Substitutions in a nanobody against a Bacteroidota nucleotidyl transferase domain protein

The starting design is a nanobody against a polymerase nucleotidyl transferase domain-containing protein from Bacteroidota. All structures and binding outcomes here are computed, not measured.

Target sequence: MSKRMKNNNQIIEIIKNTAQEYLPDAEVLLFGSHARNEASTESDYDILLITKTKLSPKEKLPIRTKIRKSLLLIGIRSDILIQSKSEVDKKKKLPGHIVRKILREAILL

Starting nanobody: QLQLVESGGGLVQAGGSMRLSCAASRNVEDLVVGWHRQAPGKQRELVAKILFGFTLYADSVKGRFTISRDNTKNTVYLQMNSLKVEDTAVYYCAAREIGERDAYWGQGTQVTVSS

This is the structural model for those sequences.
């Protein structure tokens, strides 16, 4: 719907700030259709959070849920992926892994 | 502790090119490294940043500037092409660990673009 630069930049800033509220030490990246400028108004925001230290799946789940829920309350649909720097280092070398795909298109926020 | 050494600034004619270097005292791949600039009377602004292979550029430099990294030299570069008079500023390298809020800053290097 909206193609205004101001609205998209505001949404991106909200995503960054919301993610860092729950993971203050994470670097936030955008990937997928919004990073490729191919998104529709119905497209989810695909978000990668890179953390300094590894988190277990049990630790990641409530964080992803809280971020996704907070964004949804203000009308932003999102998919959240959390990877540590060691996980990024390892997975970027694996053929076919989503991290390699993300490396080709993601924007650091 | 992290030390940064900047080089490569100077005087260049509009339309020209210049490469800035930021040598870090250790491996830069897992550091968030950014180039910032401050023109006279203006606030310092982010120009570009890099973490692993991920980059971000300010809209004003997108397509003209390229940030890159050489891990064998622990150095981050800013290749500046198609320079404009408005690119005139002191350029600063800043680097930090993932998860740290404070950055280490270089001394700054003057870039002057004459018309």
């Amino acid at each position: 719907m909206s193609k205004r630069m101001k609205n998209n930049n505001q949404i991106i800033e909200i995503i960054k700030n919301t993610a860092q509220e729950y993971l203050p030490d994470a670097e936030v990246l955008l990937f997928g259709s919004h990073a490729r400028n191919e998104a529709s108004t119905e497209s989810d925001y695909d978000i990668l959070l890179i953390t300094k230290t590894k988190l277990s799946p049990k630790e990641k789940l409530p964080i992803r849920t809280k971020i996704r829920k907070s964004l949804l309350l203000i009308g932003i649909r999102s998919d959240i992926l959390i990877q540590s720097k060691s996980e990024v280092d390892k997975k970027k070398k694996l053929p076919g892994h989503i991290v390699r795909k993300i490396l080709r298109e993601a924007i650091l926020l | 502790q992290l030390q940064l050494v900047e080089s490569g600034g100077g005087l260049v004619q509009a339309g020209g090119s210049m490469r800035l270097s930021c040598a870090a005292s250790r491996n830069v791949e897992d550091l968030v490294v950014g180039w910032h600039r401050q023109a006279p009377g203006k606030q310092r602004e982010l120009v570009a940043k890099i973490l692993f292979g991920f980059t971000l550029y300010a809209d004003s430099v997108k397509g003209r500037f390229t940030i890159s990294r050489d891990n064998t030299k622990n150095t981050v570069y800013l290749q500046m092409n198609s320079l404009k008079v408005e690119d005139t500023a002191v350029y600063y390298c800043a680097a930090r660990e993932i998860g740290e809020r404070d950055a280490y800053w270089g001394q700054g290097t003057q870039v002057t673009v004459s018309s």

Numbering runs sequentially along each chain, not by an antibody scheme. In the binder's CDR2, Phe52 lies against target Lys85, Val88 and Asp89, Phe54 covers a hydrophobic patch around target Leu29, and Thr55 pairs backbones with target Leu108. From CDR1 and CDR3, Glu29, Asp30 and Arg96 form salt bridges with target Lys92, Lys85 and Glu27, respectively. Each trial alters the best binder so far, the incumbent.

Problem 1. What follows from tyrosine in place of Phe54 and isoleucine in place of Leu56?

Solution. Predicted affinity decreases sharply. Phe54 occupies the hydrophobic patch and Leu56 touches target Leu108. Burying a hydroxyl may be costly, but the variant has no reliable pose to inspect.

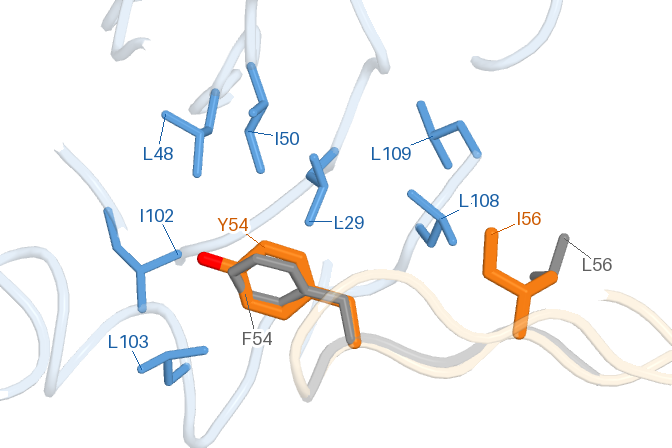
Tyr54 and Ile56 overlaid on the earlier pose near target Leu29 and Leu108, with old side chains gray, new ones orange and target residues blue. Only one of the repeated predictions is pictured each time, with dashes for its possible hydrogen bonds; the text goes by what most predictions agree on, which may be fewer bonds.

Problem 2. How do valine in place of Lys49 and aspartate in place of Ile98 fare?

Solution. They bring a large predicted loss and an uncertain placement. Valine cannot reproduce Lys49's hydrogen bond to the target's Leu109 backbone, and aspartate may repel target Glu27, which Ile98 contacts.

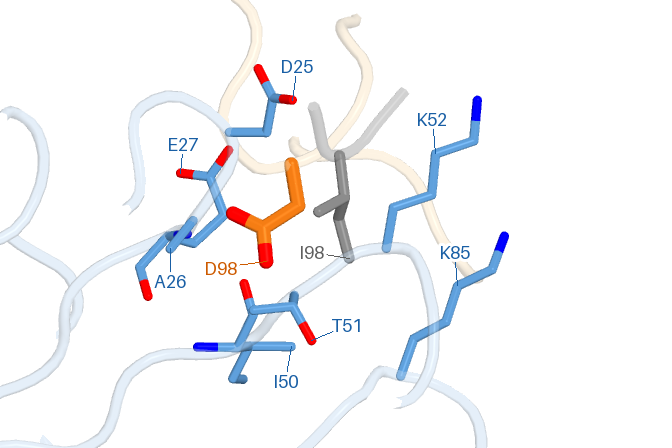
Asp98 overlaid on the earlier pose near target Glu27 and Lys52.

Problem 3. What about glutamine in place of Asp30, arginine in place of Phe52 and threonine in place of Leu56?

Solution. This comes out far behind in the prediction, without a dependable pose. Removing Asp30's salt bridge while adding positive charge near target Lys85 is plausibly unfavorable.

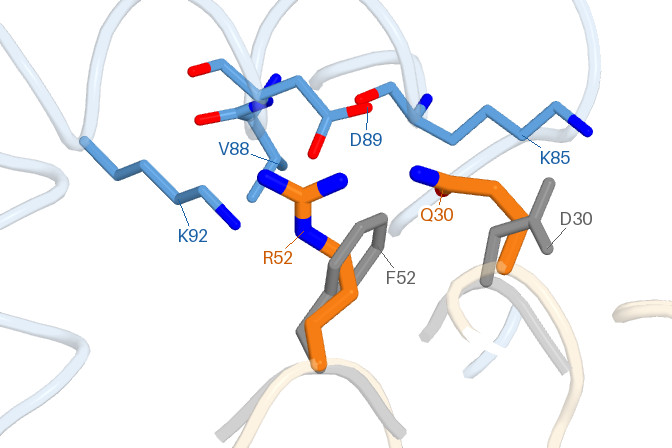
Arg52 and Gln30 overlaid on the earlier pose near target Lys85 and Asp89.

Problem 4. What happens with tyrosine in place of Phe52, glycine in place of Leu56 and valine in place of Ile98?

Solution. Predicted affinity increases greatly, and this becomes the incumbent. Tyr52 keeps an aromatic ring against target Val88, reaches Lys92, and adds hydrogen bonds to Asp89 and the Lys85 backbone, apparently suiting this partly polar helix. Val98 trades target Lys52 for Ile50, while Gly56 largely releases target Leu108. Binder Asp59 gains a hydrogen bond to target Asn9. No single substitution can be credited.

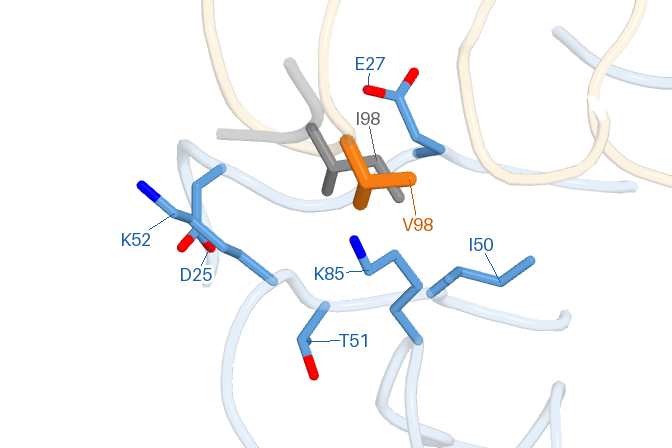
Valine in place of Ile98, near target Glu27, Ile50 and Lys85.

Problem 5. How do aspartate in place of Tyr52 and proline in place of Val98 compare?

Solution. They are predicted to be strongly deleterious, and no trustworthy pose emerges. Aspartate removes the ring and may repel target Asp89, while proline could distort CDR3.

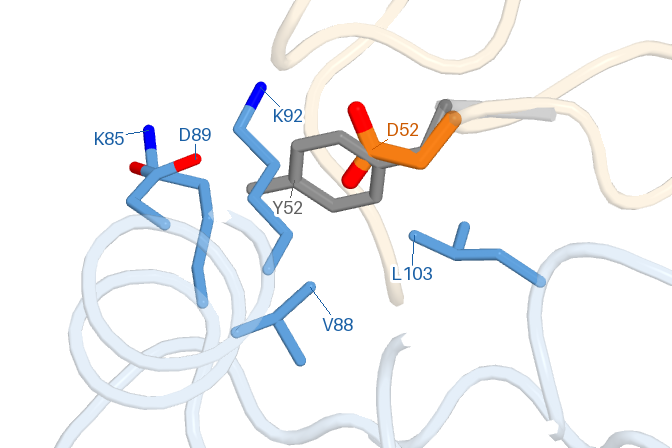
Asp52 overlaid on the earlier pose near target Val88 and Asp89.

Problem 6. What results from phenylalanine in place of Lys49 and glutamine in place of both Gly99 and Glu100?

Solution. The predicted loss is large, with the pose unresolved. The new side chains cannot preserve Lys49's hydrogen bond or Glu100's salt bridge to target Lys52, which may contribute.

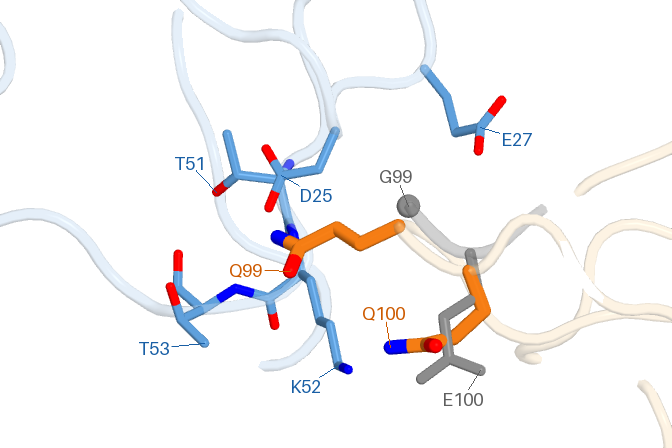
Gln99 and Gln100 overlaid on the earlier pose near target Glu27 and Lys52.

Problem 7. What do tyrosine in place of Phe54 and phenylalanine in place of Thr55 do?

Solution. Predicted affinity decreases steeply. Tyr54 keeps most of the hydrophobic contacts and Phe55 keeps the backbone pairing, though Tyr52 leaves target Lys92. These modest changes hardly explain the drop.

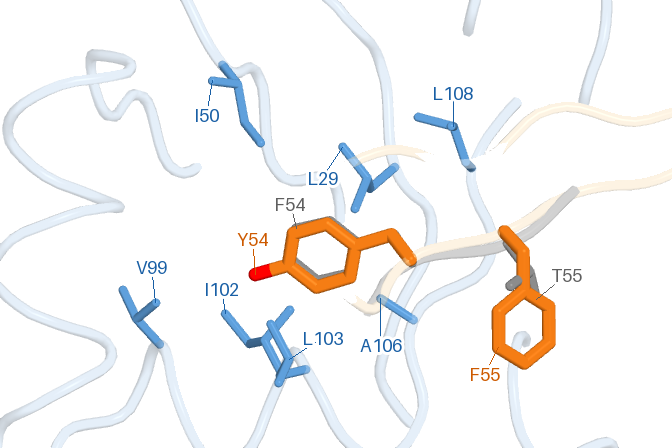
Tyr54 and Phe55 substitutions beside target Leu29, Leu103 and Leu108.

Problem 8. Where do asparagine in place of Val98 and lysine in place of Gly99 lead?

Solution. To a large predicted loss. Polar Asn98 gives up valine's packing against target Glu27, Ile50 and Lys85, and position 99 bonds to the target's Pro24 backbone instead of Glu27. Asp30's salt bridge and Tyr52's bond to target Asp89 disappear, and new polar contacts apparently fail to compensate.

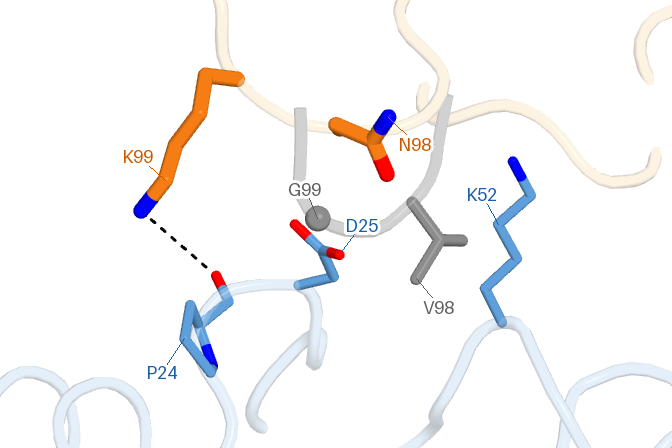
Asn98 and Lys99 near target Pro24, Asp25 and Lys52, with the old binder overlaid on the new pose.

Problem 9. How do tyrosine in place of Glu29 and alanine in place of Phe54 fare?

Solution. They come out far ahead in the prediction and are carried forward. Tyr29 rests against target Lys92, replacing a salt bridge. Ala54 covers less of the patch, but Tyr52 now reaches target Ile50 and Leu103, and Leu51 regains target Leu108. The smaller residue may let its neighbors settle closer, although its effect is not isolated.

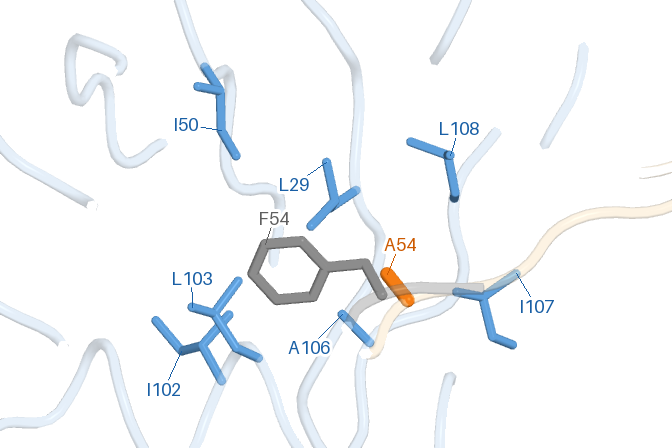
Alanine in place of Phe54, near target Leu29, Ala106 and Leu108.

Problem 10. What about phenylalanine in place of Lys49 and asparagine in place of Gly99?

Solution. The pair is predicted to be highly deleterious. Asn99 adds hydrogen bonds to the target backbone, but Phe49 loses the bond to target Leu109, and binder Val32, Val98 and Glu100 lose packing. Added hydrogen bonds need not mean a better design.

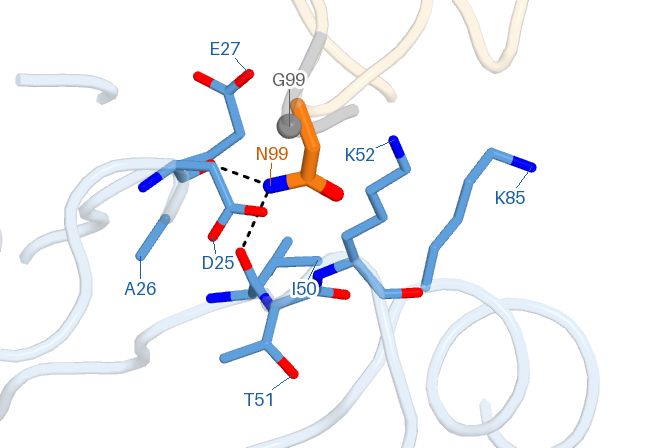
Asparagine in place of Gly99, near target Asp25, Ile50 and Lys52.

Problem 11. What follows from histidine in place of Tyr52 and arginine in place of Gly56?

Solution. Predicted affinity decreases greatly. His52 loses target Ile50, Val88 and the Asp89 hydrogen bond, and Val98 also loses packing. Together these seem to outweigh Arg56's new salt bridge with target Glu13.

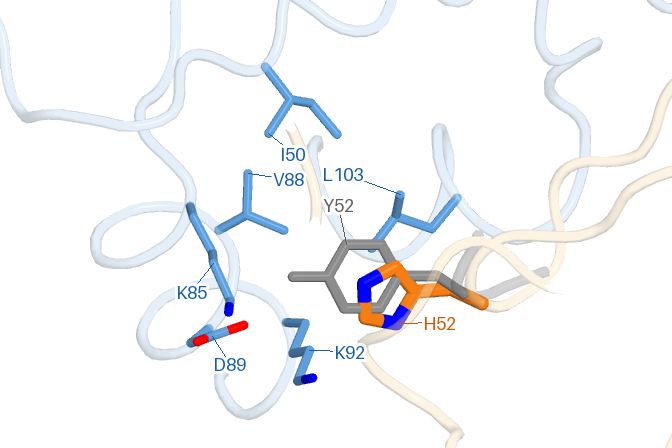
Histidine in place of Tyr52, near target Asp89, Lys92 and Leu103.

Problem 12. What happens with isoleucine in place of both Val28 and Val98?

Solution. This is predicted to be neutral, so the incumbent stays. Position 28 makes no lasting target contact either way, and Ile98 meets the same residues as valine, suggesting room for either.

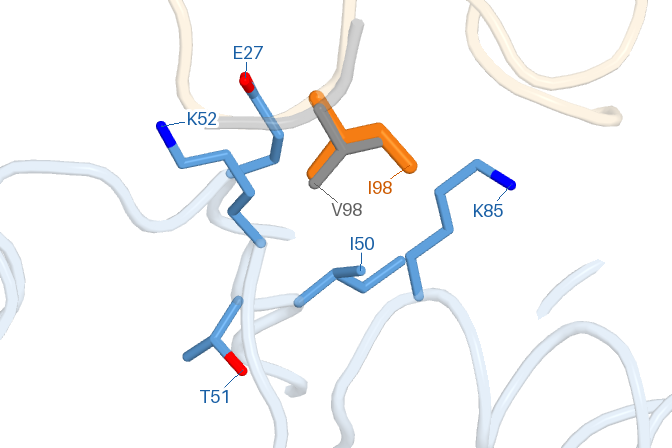
Isoleucine in place of Val98, near target Glu27, Ile50 and Lys85.

Problem 13. How do tyrosine in place of Val32 and leucine in place of both Ala54 and Thr55 compare?

Solution. They fall far behind in the prediction. Tyr32 only grazes target Glu27, where valine packs, and Leu55 loses the backbone bond to target Leu108. The added bulk may unseat CDR2.

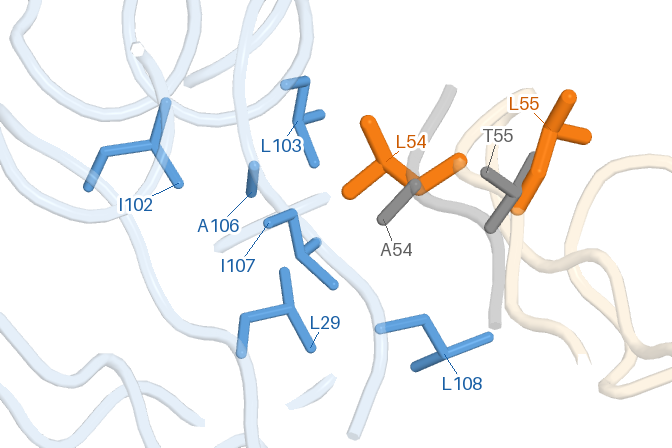
Leu54 and Leu55 substitutions beside target Leu29, Ala106 and Leu108.

Problem 14. What results from isoleucine in place of Ala54, leucine in place of Thr55 and aspartate in place of Glu97?

Solution. Predicted affinity decreases. The backbone pairing survives and position 97 remains peripheral. Ile54 touches more of the patch, but Leu51 loses target Glu27 and Leu108, perhaps because bulk at 54 displaces it.

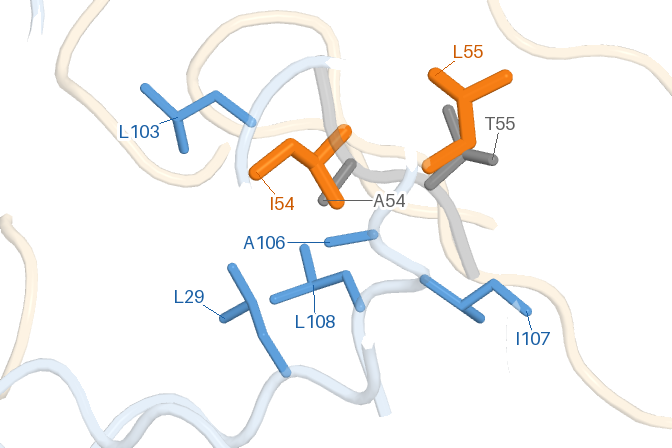
Ile54 and Leu55 substitutions beside target Leu103, Ile107 and Leu108.

Problem 15. What about arginine in place of Tyr52, tyrosine in place of Gly99 and glycine in place of Arg101?

Solution. A large predicted loss follows, with no credible placement. Arg101 has no stable target contact, so losing Tyr52's interactions or crowding position 99 seems the likelier cause.

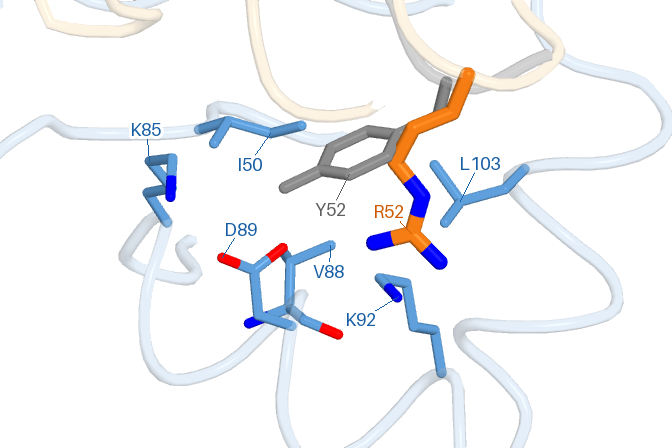
Arg52 overlaid on the earlier pose near target Asp89 and Lys92.

Problem 16. What do glutamate in place of Tyr29 and alanine in place of Gly53 do?

Solution. They are predicted to be beneficial and join the incumbent. Glu29 restores the salt bridge to target Lys92, and Tyr52 gains packing against target Asp89. Ala53, like glycine, only brushes the target, though it might stiffen the loop. Either substitution could be responsible.

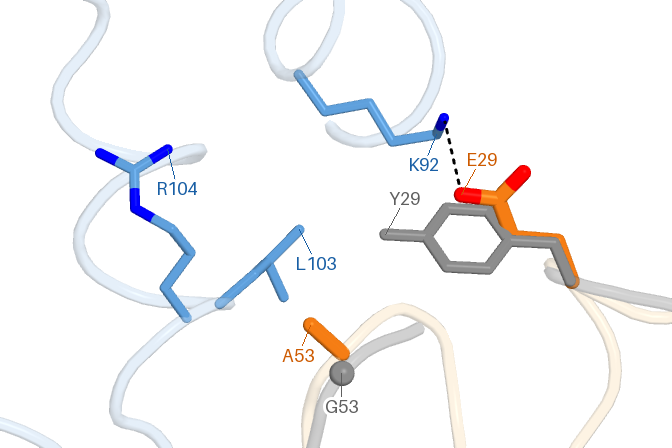
Ala53 and Glu29 substitutions beside target Lys92, Leu103 and Arg104.

Problem 17. Where do histidines in place of Tyr52 and Arg96 lead?

Solution. Predicted affinity decreases sharply. His52 hydrogen-bonds to target Lys92 but abandons Ile50, Val88 and Asp89. Shorter and mostly uncharged, His96 loses the salt bridge to target Glu27, and Gly99's backbone bond there also goes.

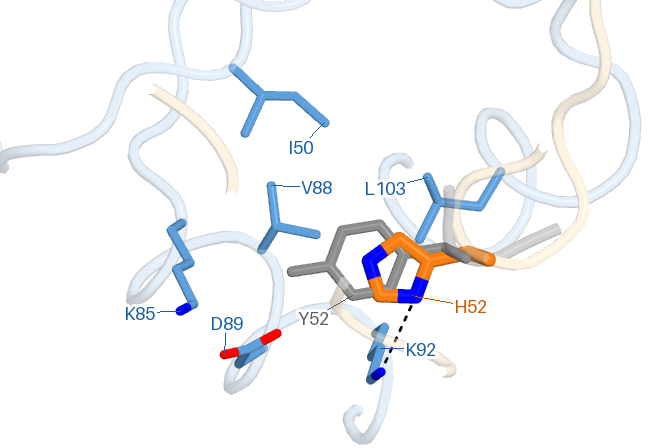
Histidine in place of Tyr52, near target Val88, Asp89 and Lys92.

Problem 18. How do glutamine in place of both Asp30 and Tyr52 and tyrosine in place of Thr55 fare?

Solution. They come out far behind in the prediction. Tyr55 keeps the backbone pairing, but Gln30 loses the salt bridge to target Lys85. Gln52 hydrogen-bonds to target Asp89 and Lys92 yet sheds most of tyrosine's packing, suggesting that polar bonds cannot replace the ring.

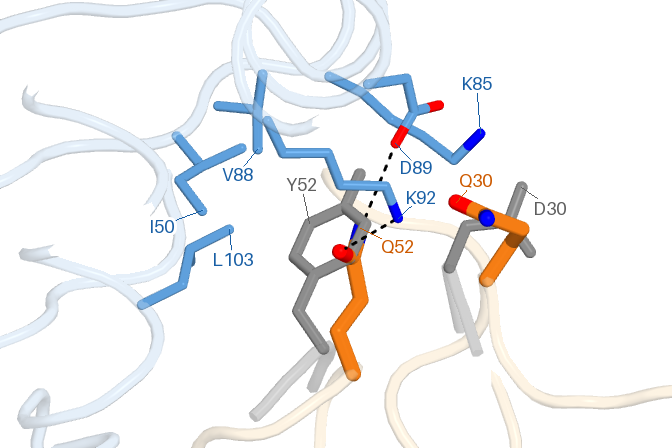
Gln52 and Gln30 substitutions beside target Lys85, Asp89 and Lys92.

The best design, from trial 16, has a confidently modelled interface and a large predicted gain over the start, from which it differs by Tyr52, Ala53, Ala54, Gly56 and Val98.

Final nanobody: QLQLVESGGGLVQAGGSMRLSCAASRNVEDLVVGWHRQAPGKQRELVAKILYAATGYADSVKGRFTISRDNTKNTVYLQMNSLKVEDTAVYYCAAREVGERDAYWGQGTQVTVSS

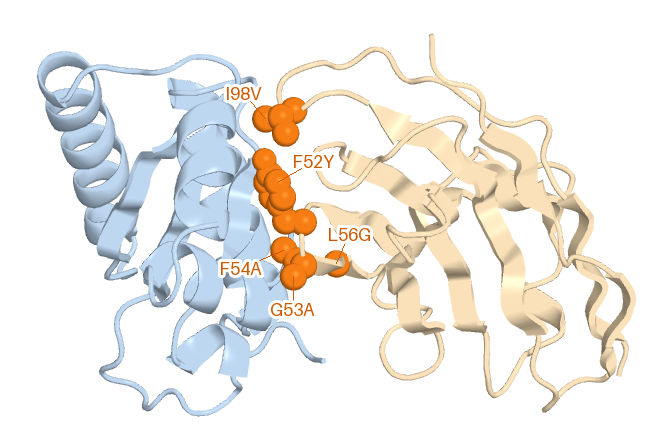
The final complex, with the target pale blue, the binder pale orange and side chains that differ from the start as orange spheres.

The predictions favor a binder with tyrosine at 52, combining broad packing with a hydrogen bond to target Asp89, followed by small residues at 53 and 54. They favor backbone pairing between Thr55 and target Leu108, Lys49 reaching the target's Leu109 backbone, valine or isoleucine at 98, and glycine at 99. Around these, binder Glu29, Asp30, Arg96 and Glu100 complement the charges of target Lys92, Lys85, Glu27 and Lys52. Because the substitutions come in groups, each preference is an inference, but the predictions argue against replacing Tyr52, enlarging 54, 55 or 99, putting polar residues at 98, or making 49 hydrophobic.